Client: The target is the uncharacterized protein y4jC from Sinorhizobium fredii: MIGPSRGLRIMVATQPVDFRRGMNGLVALVGSALLADPYCGDIFVFRAKRCDRLRCIYWDGSGMILSTKWLESGKFIFPPVKDGALHMSPEEFSLLVAGLDWTRVKRKPVKRPTKVA

The starting minibinder is: MTEEELKKVKELKKKLPNIDAILEVAVFISRVQKMYQPVTDEFVNDLIWGIVVTYAQAAELQGYYTLSEKEMDLLLKYFFVEHKKEMKKIEQ

The predicted pose of the binder on its target:
Amino acid sequence: MIGPSRGLRIMVATQPVDFRRGMNGLVALVGSALLADPYCGDIFVFRAKRCDRLRCIYWDGSGMILSTKWLESGKFIFPPVKDGALHMSPEEFSLLVAGLDWTRVKRKPVKRPTKVA
Amino acid sequence: MTEEELKKVKELKKKLPNIDAILEVAVFISRVQKMYQPVTDEFVNDLIWGIVVTYAQAAELQGYYTLSEKEMDLLLKYFFVEHKKEMKKIEQ
């Protein structure tokens, strides 16, 4: 199956993961911990116990991609630890990746159309 | 973008945290979108506008900086230009 018809989803695993797991370990966690299809085209995000590391995996149609980010200062503000995963909007995810607080912004900000002459 | 506009963006980056990381997320989402669905102008406009507006809100709420309307327009222009450049790298 190539990607969900509802568009791209970003799923953030709430339970910390030992990043000594390689890509195959994270793929297995998508199935076992998130009960999701790692090949569906969604972006799956994992956190370490240390709040300064995250990893994303996603299927690009031909291979599995692993991306890793460390913050040099500050910490990611991850969702509270709960069962499973949280769906994040692209706007919330951008703040998460930037190490900013995404929890106090509007989930669906009102678009402000700009008239262009 | 003009040289003057790029200078203004450079000064904004000094006041605002992680602008390039926000841009990288916009490019990343578009690259993943392209693997499964068209990356239309409508998709890009919606994505970039949402990300930049939300980032501006977060930066203000967290006490970093409050963007003026002109600075918002400049940042949006920067994101559209740089996003287009990064997406062209994928086509090569």

Consultant: All structures and binding effects here are computational predictions, with no experimental measurements behind them.

Client: How does asparagine in place of the binder's Tyr36 look for binding?

Consultant: Unremarkable, with predicted binding about the same. In helix 2, the tyrosine lies against target Ile2, Gly3 and Gly41 and hydrogen-bonds to the Trp59 backbone. Asparagine only grazes target Cys40, which suggests the ring is dispensable.

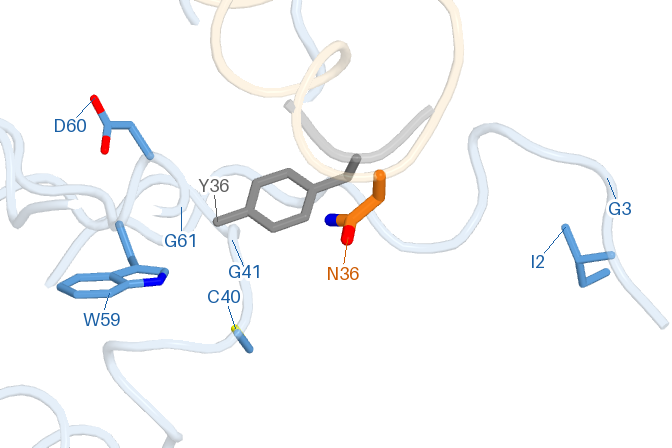
Asparagine in place of Tyr36, with the old side chain gray, the new one orange, and target residues including Ile2, Cys40 and Trp59 blue. Throughout, dashed lines are the polar contacts of just the one model drawn; some don't hold up in repeat predictions, and the text doesn't count them.

Client: What's the binding verdict on tyrosine in place of Ile29 with tryptophan in place of Val32?

Consultant: Indifferent: no real change is predicted. In helix 2, Tyr29 still meets target Leu8 and Pro90, while Trp32 keeps target Leu8 but trades Ile43 and Tyr58 for Pro4, Gly7 and Gly41. The binder shifts, perhaps to accommodate the larger rings.

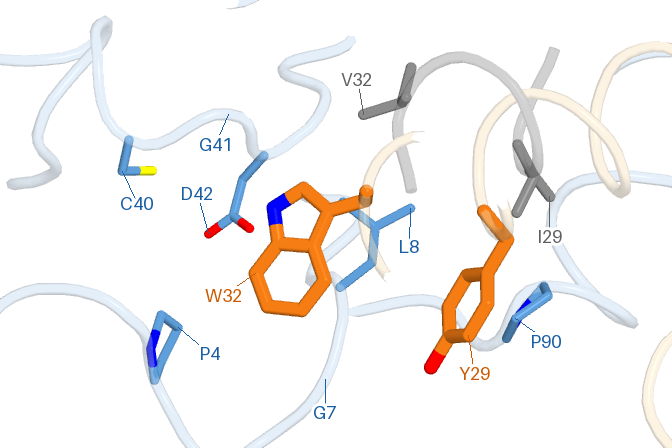
Tyrosine in place of Ile29 and tryptophan in place of Val32, with target Pro4, Leu8 and Pro90.

Client: Suppose the binder had glutamine in place of Glu69. What would happen to its binding?

Consultant: Probably little at all, the predictions say. Neither side chain at this helix 4 position makes lasting contact with the target.

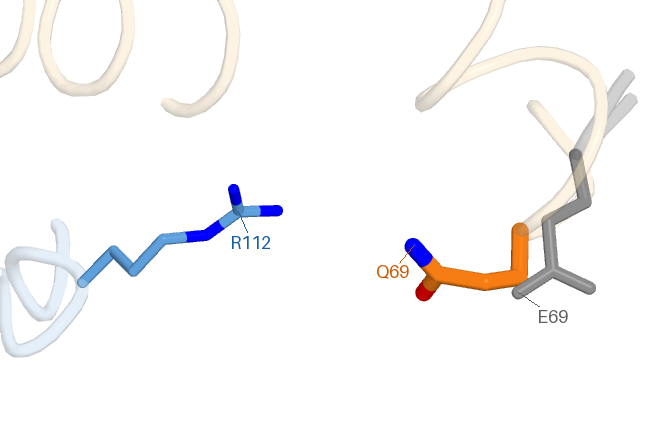
Glutamine in place of Glu69, with target Arg112.

Client: Does the mutant with arginine in place of Tyr36 retain, exceed or fall short of the running best's binding?

Consultant: It slightly exceeds it in the predictions and becomes the running best. Arginine exchanges the tyrosine's contacts for packing against target Leu8 and a salt bridge with Asp42. That charge pairing may explain the gain, perhaps tempered by the target's positive Arg6 nearby.

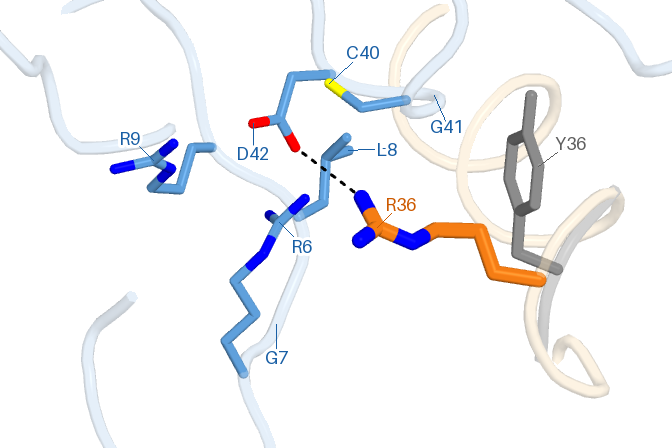
Arginine in place of Tyr36, with target Arg6, Leu8 and Asp42.

Client: With Arg36 carried forward, how does tyrosine in place of Ile51 look?

Consultant: Poor; predicted binding deteriorates. The helix 3 isoleucine rests on target Ser94, and tyrosine reaches Pro90 and Glu91 too. However, binder Ile29 and Leu47 lose target Pro90, and the Arg36 salt bridge breaks. The ring may be crowding out its neighbors.

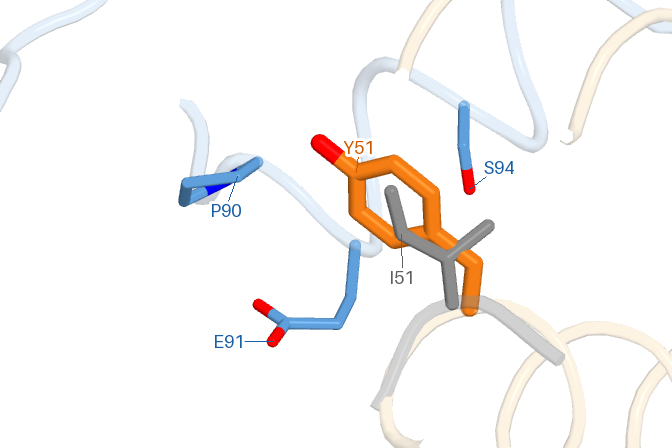
Tyrosine in place of Ile51, with target Pro90, Glu91 and Ser94.

Client: What's the verdict on leucine in place of Asn18 with asparagine in place of Val32?

Consultant: Unfavorable: weaker predicted binding. Leu18, in a loop, touches target Ala98 and Leu100 but loses the hydrogen bond to Ala98's backbone. Asn32 bonds to the target's Gly41 backbone, but leaves Leu8 and puts a polar group against Ile43 and Tyr58. Either change could be responsible.

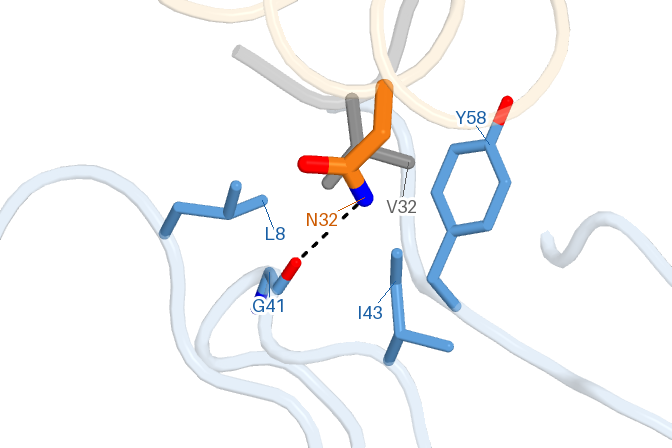
Asparagine in place of Val32, with target Leu8, Gly41, Ile43 and Tyr58.

Client: Suppose we put phenylalanine in place of Pro17 and tyrosine in place of Gly50. What would happen?

Consultant: Binding would be expected to weaken. Phe17, in a loop, makes fuller contact with target Leu100. In helix 3, Gly50 only skims the target, whereas Tyr50 meets its Arg6 and Lys111. Binder Trp49 and Thr54 lose target Pro113 and Val105, respectively, so the added bulk may disturb existing packing.

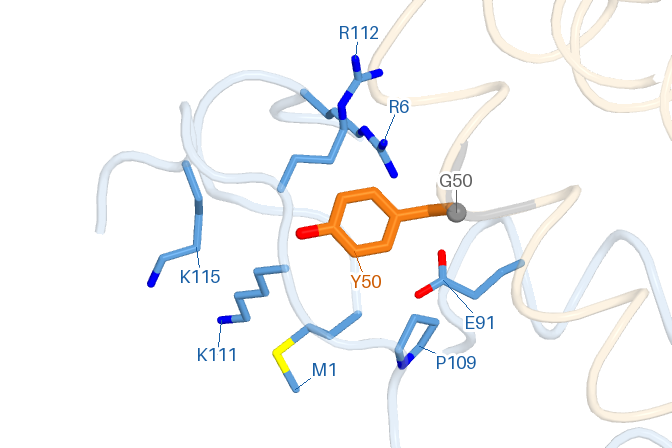
Tyrosine in place of Gly50, with target Arg6, Glu91 and Lys111.

Client: How does tyrosine in place of Gln33 with leucine in place of Tyr55 compare with the running best?

Consultant: It retains the predicted binding. Position 33 in helix 2 goes from brushing target Leu8 to resting on Gly7. In helix 3, the shorter Leu55 scarcely reaches target Leu95 and Leu100, which the tyrosine covers. Gains and losses may cancel.

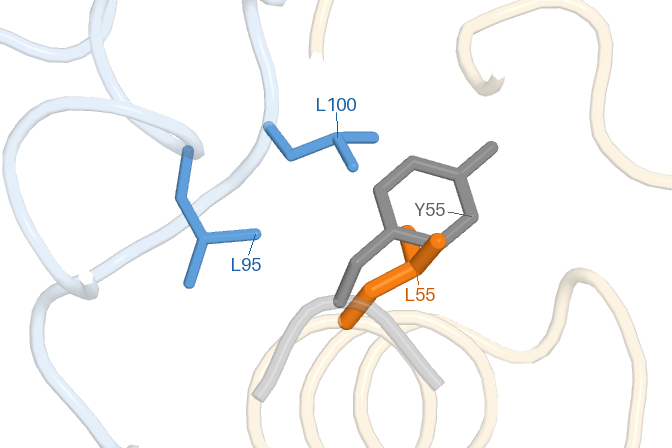
Leucine in place of Tyr55, with target Leu95 and Leu100.

Client: How does glutamate in place of Gln62 look?

Consultant: Mildly promising: predicted binding improves slightly, making this the running best. This helix 3 residue keeps its hydrogen bond to the target's Asp101 backbone and now lies against Leu100. A negative charge may suit nearby target Arg104, though no salt bridge between them appears.

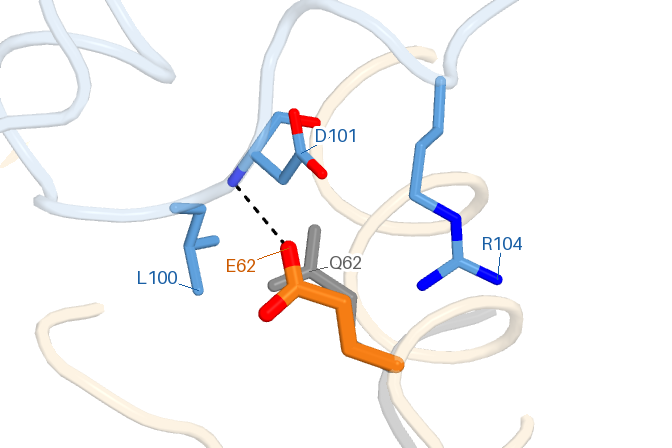
Glutamate in place of Gln62, with target Leu100, Asp101 and Arg104.

Client: Keeping Glu62, what's the verdict on tyrosine in place of Phe43 with leucine in place of Asn45?

Consultant: Indifferent: computed binding hardly moves. Neither original residue in helix 3 steadily engages the target, nor does Tyr43. Leu45 adds a hydrophobic contact with target Val116, but binder Ala21 loses target Val97 and Ala98.

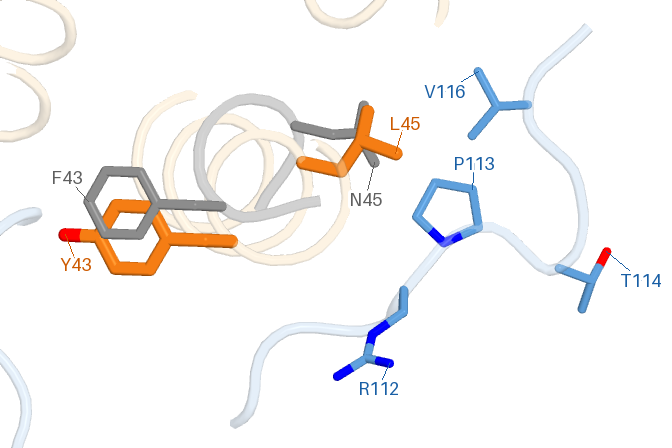
Tyrosine in place of Phe43 and leucine in place of Asn45, with target Arg112 and Val116.

Client: Suppose the binder had glutamine in place of Glu24 and serine in place of Arg36. What then?

Consultant: Little difference in binding is predicted. Both helix 2 positions lose their salt bridges, to target Lys69 and Asp42 respectively. The binder repositions and its Ile22 meets target Ser94 and Leu95, which may compensate.

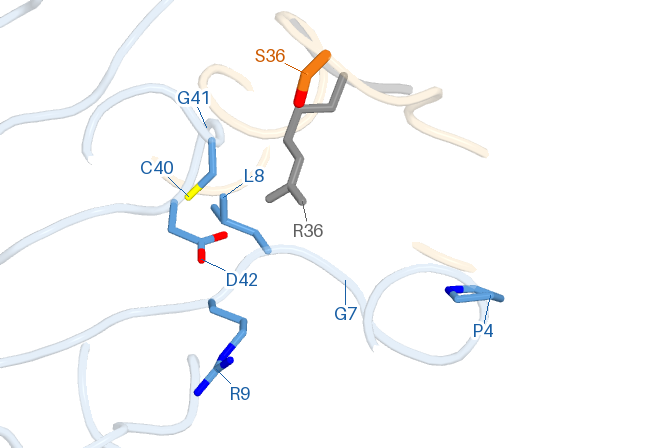
Serine in place of Arg36, with target Leu8 and Asp42.

Client: Does phenylalanine in place of Asn45 with glutamine in place of Ile51 retain, exceed or fall short of the running best's binding?

Consultant: It is predicted to fall short. Phe45 gains target Thr114 and Lys115, and Gln51 adds a hydrogen bond to its contact with target Ser94. Meanwhile binder Phe28 loses target Cys56, and Trp49 loses target Lys111. The new contacts don't explain the decline, and neither change can be singled out.

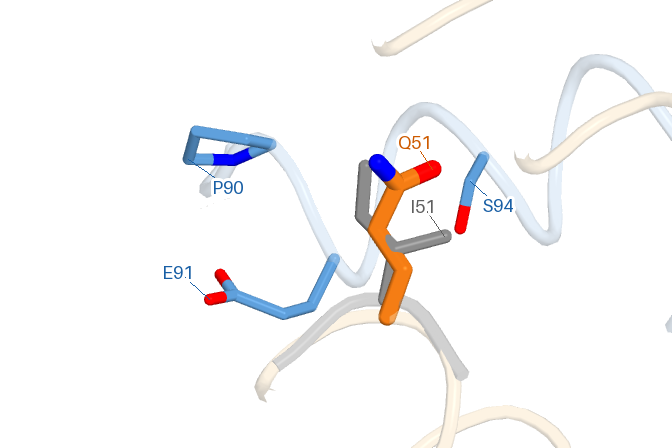
Glutamine in place of Ile51, with target Pro90, Glu91 and Ser94.

Client: How does phenylalanine in place of Pro17 look alongside tyrosine in place of Asp46?

Consultant: Unremarkable, with modelled binding about level. Phe17 again settles on target Leu100, and position 46 in helix 3 goes from grazing target Lys111 to lying against Pro113. Since Phe17 is tolerated here, Tyr50 seems the likelier culprit in the earlier pair.

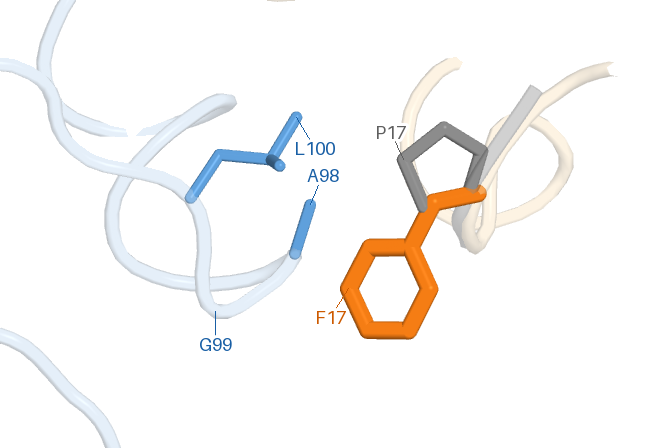
Phenylalanine in place of Pro17, with target Ala98, Gly99 and Leu100.

Client: What's the verdict on lysine in place of Glu62?

Consultant: Unfavorable: weaker computed binding. Both the contact with target Leu100 and the bond to the Asp101 backbone vanish. Glutamate and glutamine side chains can accept a hydrogen bond and lysine's cannot, which fits all three. Target Arg104 may also repel it.

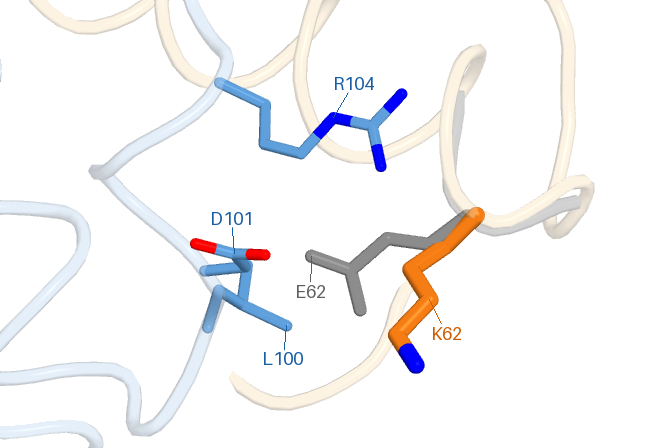
Lysine in place of Glu62, with target Leu100, Asp101 and Arg104.

Client: Suppose glutamate were introduced in place of Leu61. What would happen?

Consultant: Binding is predicted to weaken slightly. The helix 3 leucine lies along target Arg104 and hydrogen-bonds to it through its own backbone. Glutamate hardly engages that arginine, so opposite charge seems a poor substitute for packing here.

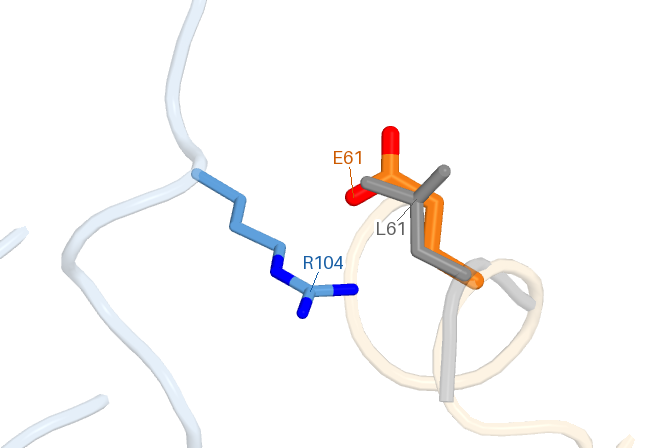
Glutamate in place of Leu61, with target Arg104.

Client: Where does aspartate in place of Glu24 with isoleucine in place of Val32 stand against the running best?

Consultant: Its predicted binding falls slightly short. The shorter Asp24 loses the salt bridge to target Lys69. Ile32 keeps target Leu8, Ile43 and Tyr58, but binder Phe28 loses Ile43. Lost reach or mild crowding could be the cause.

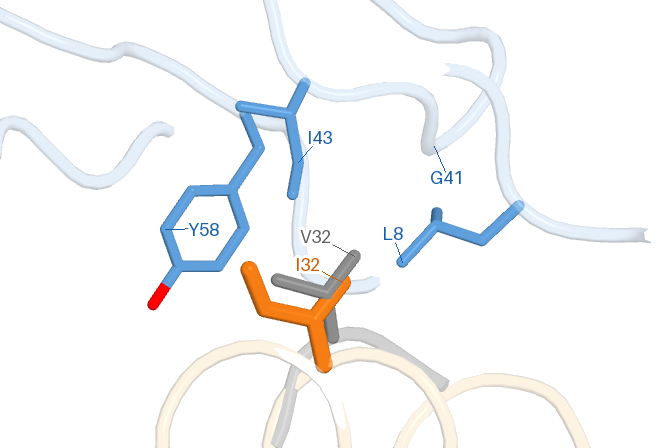
Isoleucine in place of Val32, with target Leu8, Ile43 and Tyr58.

Client: How does leucine in place of Asn45 look with alanine in place of Thr54?

Consultant: Modestly promising: predicted binding improves slightly, and both join the running best. Leu45 gains target Arg112 and Val116, while binder Asp46 forms a salt bridge with that arginine. Ala54, also in helix 3, keeps target Glu91 and Leu95 but gives up Val105. The earlier Leu45 pair is neutral, so the credit can't be assigned.

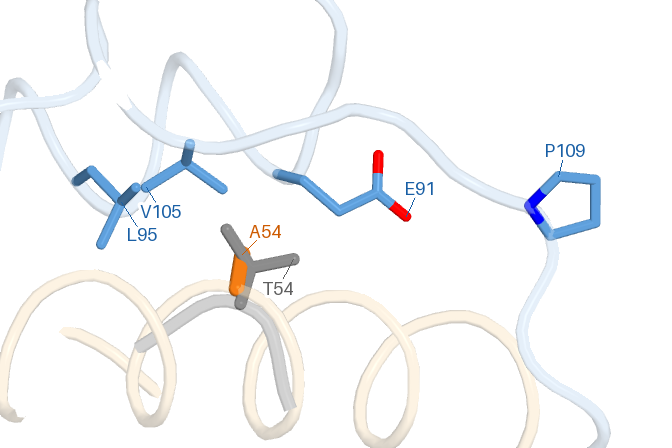
Alanine in place of Thr54, with target Glu91, Leu95 and Val105.

Client: What's the verdict on lysine in place of Leu61 with glutamine in place of Glu62?

Consultant: Indifferent: no real change in predicted binding. Lys61 swaps packing against target Arg104 for a hydrogen bond to its backbone. Gln62 preserves the contacts with target Leu100 and Asp101, including the backbone bond, which suggests negative charge is optional there.

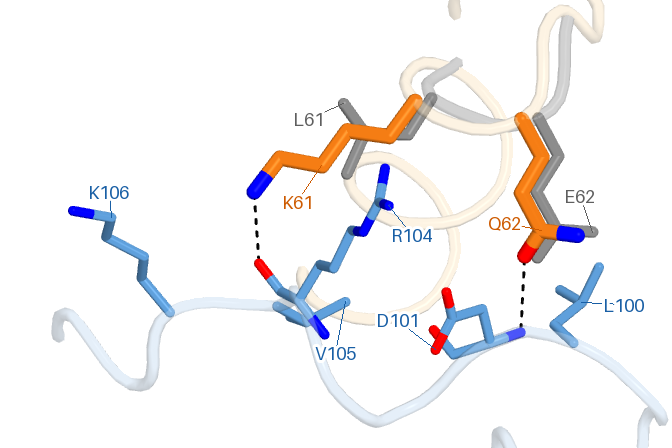
Lysine in place of Leu61 and glutamine in place of Glu62, with target Leu100, Asp101 and Arg104.

Client: Suppose we put methionine in place of Phe28 and glutamate in place of Asp73. What would happen?

Consultant: Binding is predicted to improve, and this mutant becomes the running best. In helix 2, Met28 meets the same target residues as the ring, Ile43, Cys56, Tyr58 and Phe93, and its flexibility may give a better fit. In helix 4, the longer Glu73 rests on target Pro113, which aspartate only brushes. Binder Arg31 also gains a salt bridge with target Asp60. Either change, or both, could be responsible.

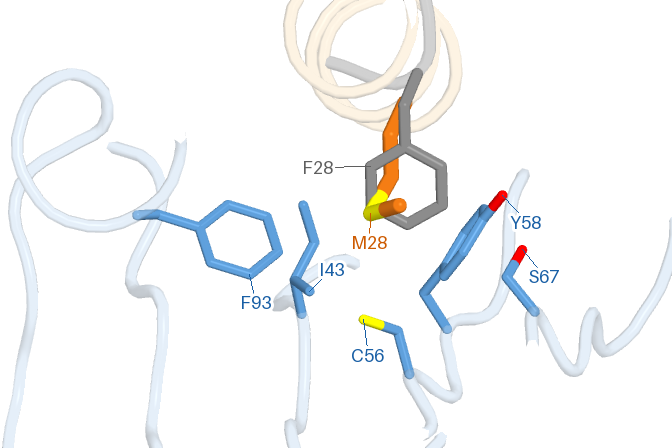
Methionine in place of Phe28, with target Ile43, Cys56, Tyr58 and Phe93.

Client: Which design is best overall?

Consultant: That last mutant, which differs from the start by Met28, Arg36, Leu45, Ala54, Glu62 and Glu73. Its predicted binding is far better than the start's, and its interface is modelled with confidence. Its sequence is: MTEEELKKVKELKKKLPNIDAILEVAVMISRVQKMRQPVTDEFVLDLIWGIVVAYAQAAELEGYYTLSEKEMELLLKYFFVEHKKEMKKIEQ

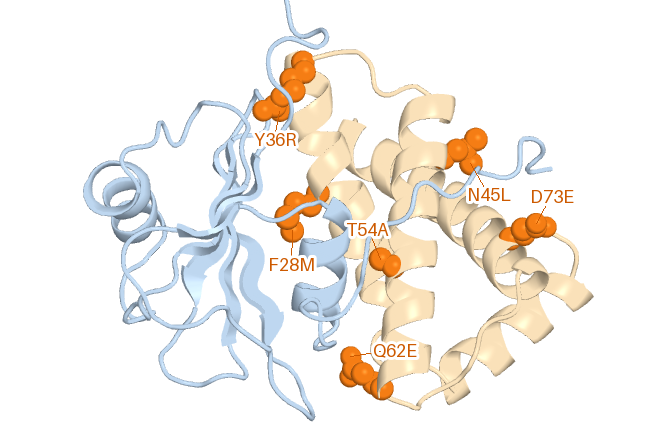
The whole final complex, with the target pale blue, the binder pale orange and the changed side chains as orange spheres.

Client: So what does this target want from a binder?

Consultant: The predictions favor hydrophobic packing from helices 2 and 3, bordered by polar contacts. On helix 2, nonpolar Ala21, Val25, Met28, Ile29 and Val32 cover the target surface that includes Leu8, Ile43, Tyr58, Phe93 and Val97. Binder Glu24, Arg31 and Arg36 pair with target Lys69, Asp60 and Asp42, although the bridges from 24 and 36 appear dispensable.

On helix 3, they favor isoleucine at 51 against target Ser94, leucine or possibly lysine at 61 beside target Arg104, and a hydrogen-bond acceptor at 62 for the target's Asp101 backbone. Binder Tyr55 and Ala58 cover target Leu95 and Leu100. The target's tail around Arg112 and Pro113 is met by the binder's hydrophobic Leu45, Trp49 and Leu76 and acidic Glu42 and Asp46.

The predictions argue against tyrosine at binder position 51, lysine at 62 and, mildly, glutamate at 61. Leu18 with Asn32, Phe17 with Tyr50, Phe45 with Gln51 and, slightly, Asp24 with Ile32 are disfavored as pairs. Several of these add contacts while other residues lose theirs, so judge each change by the whole interface.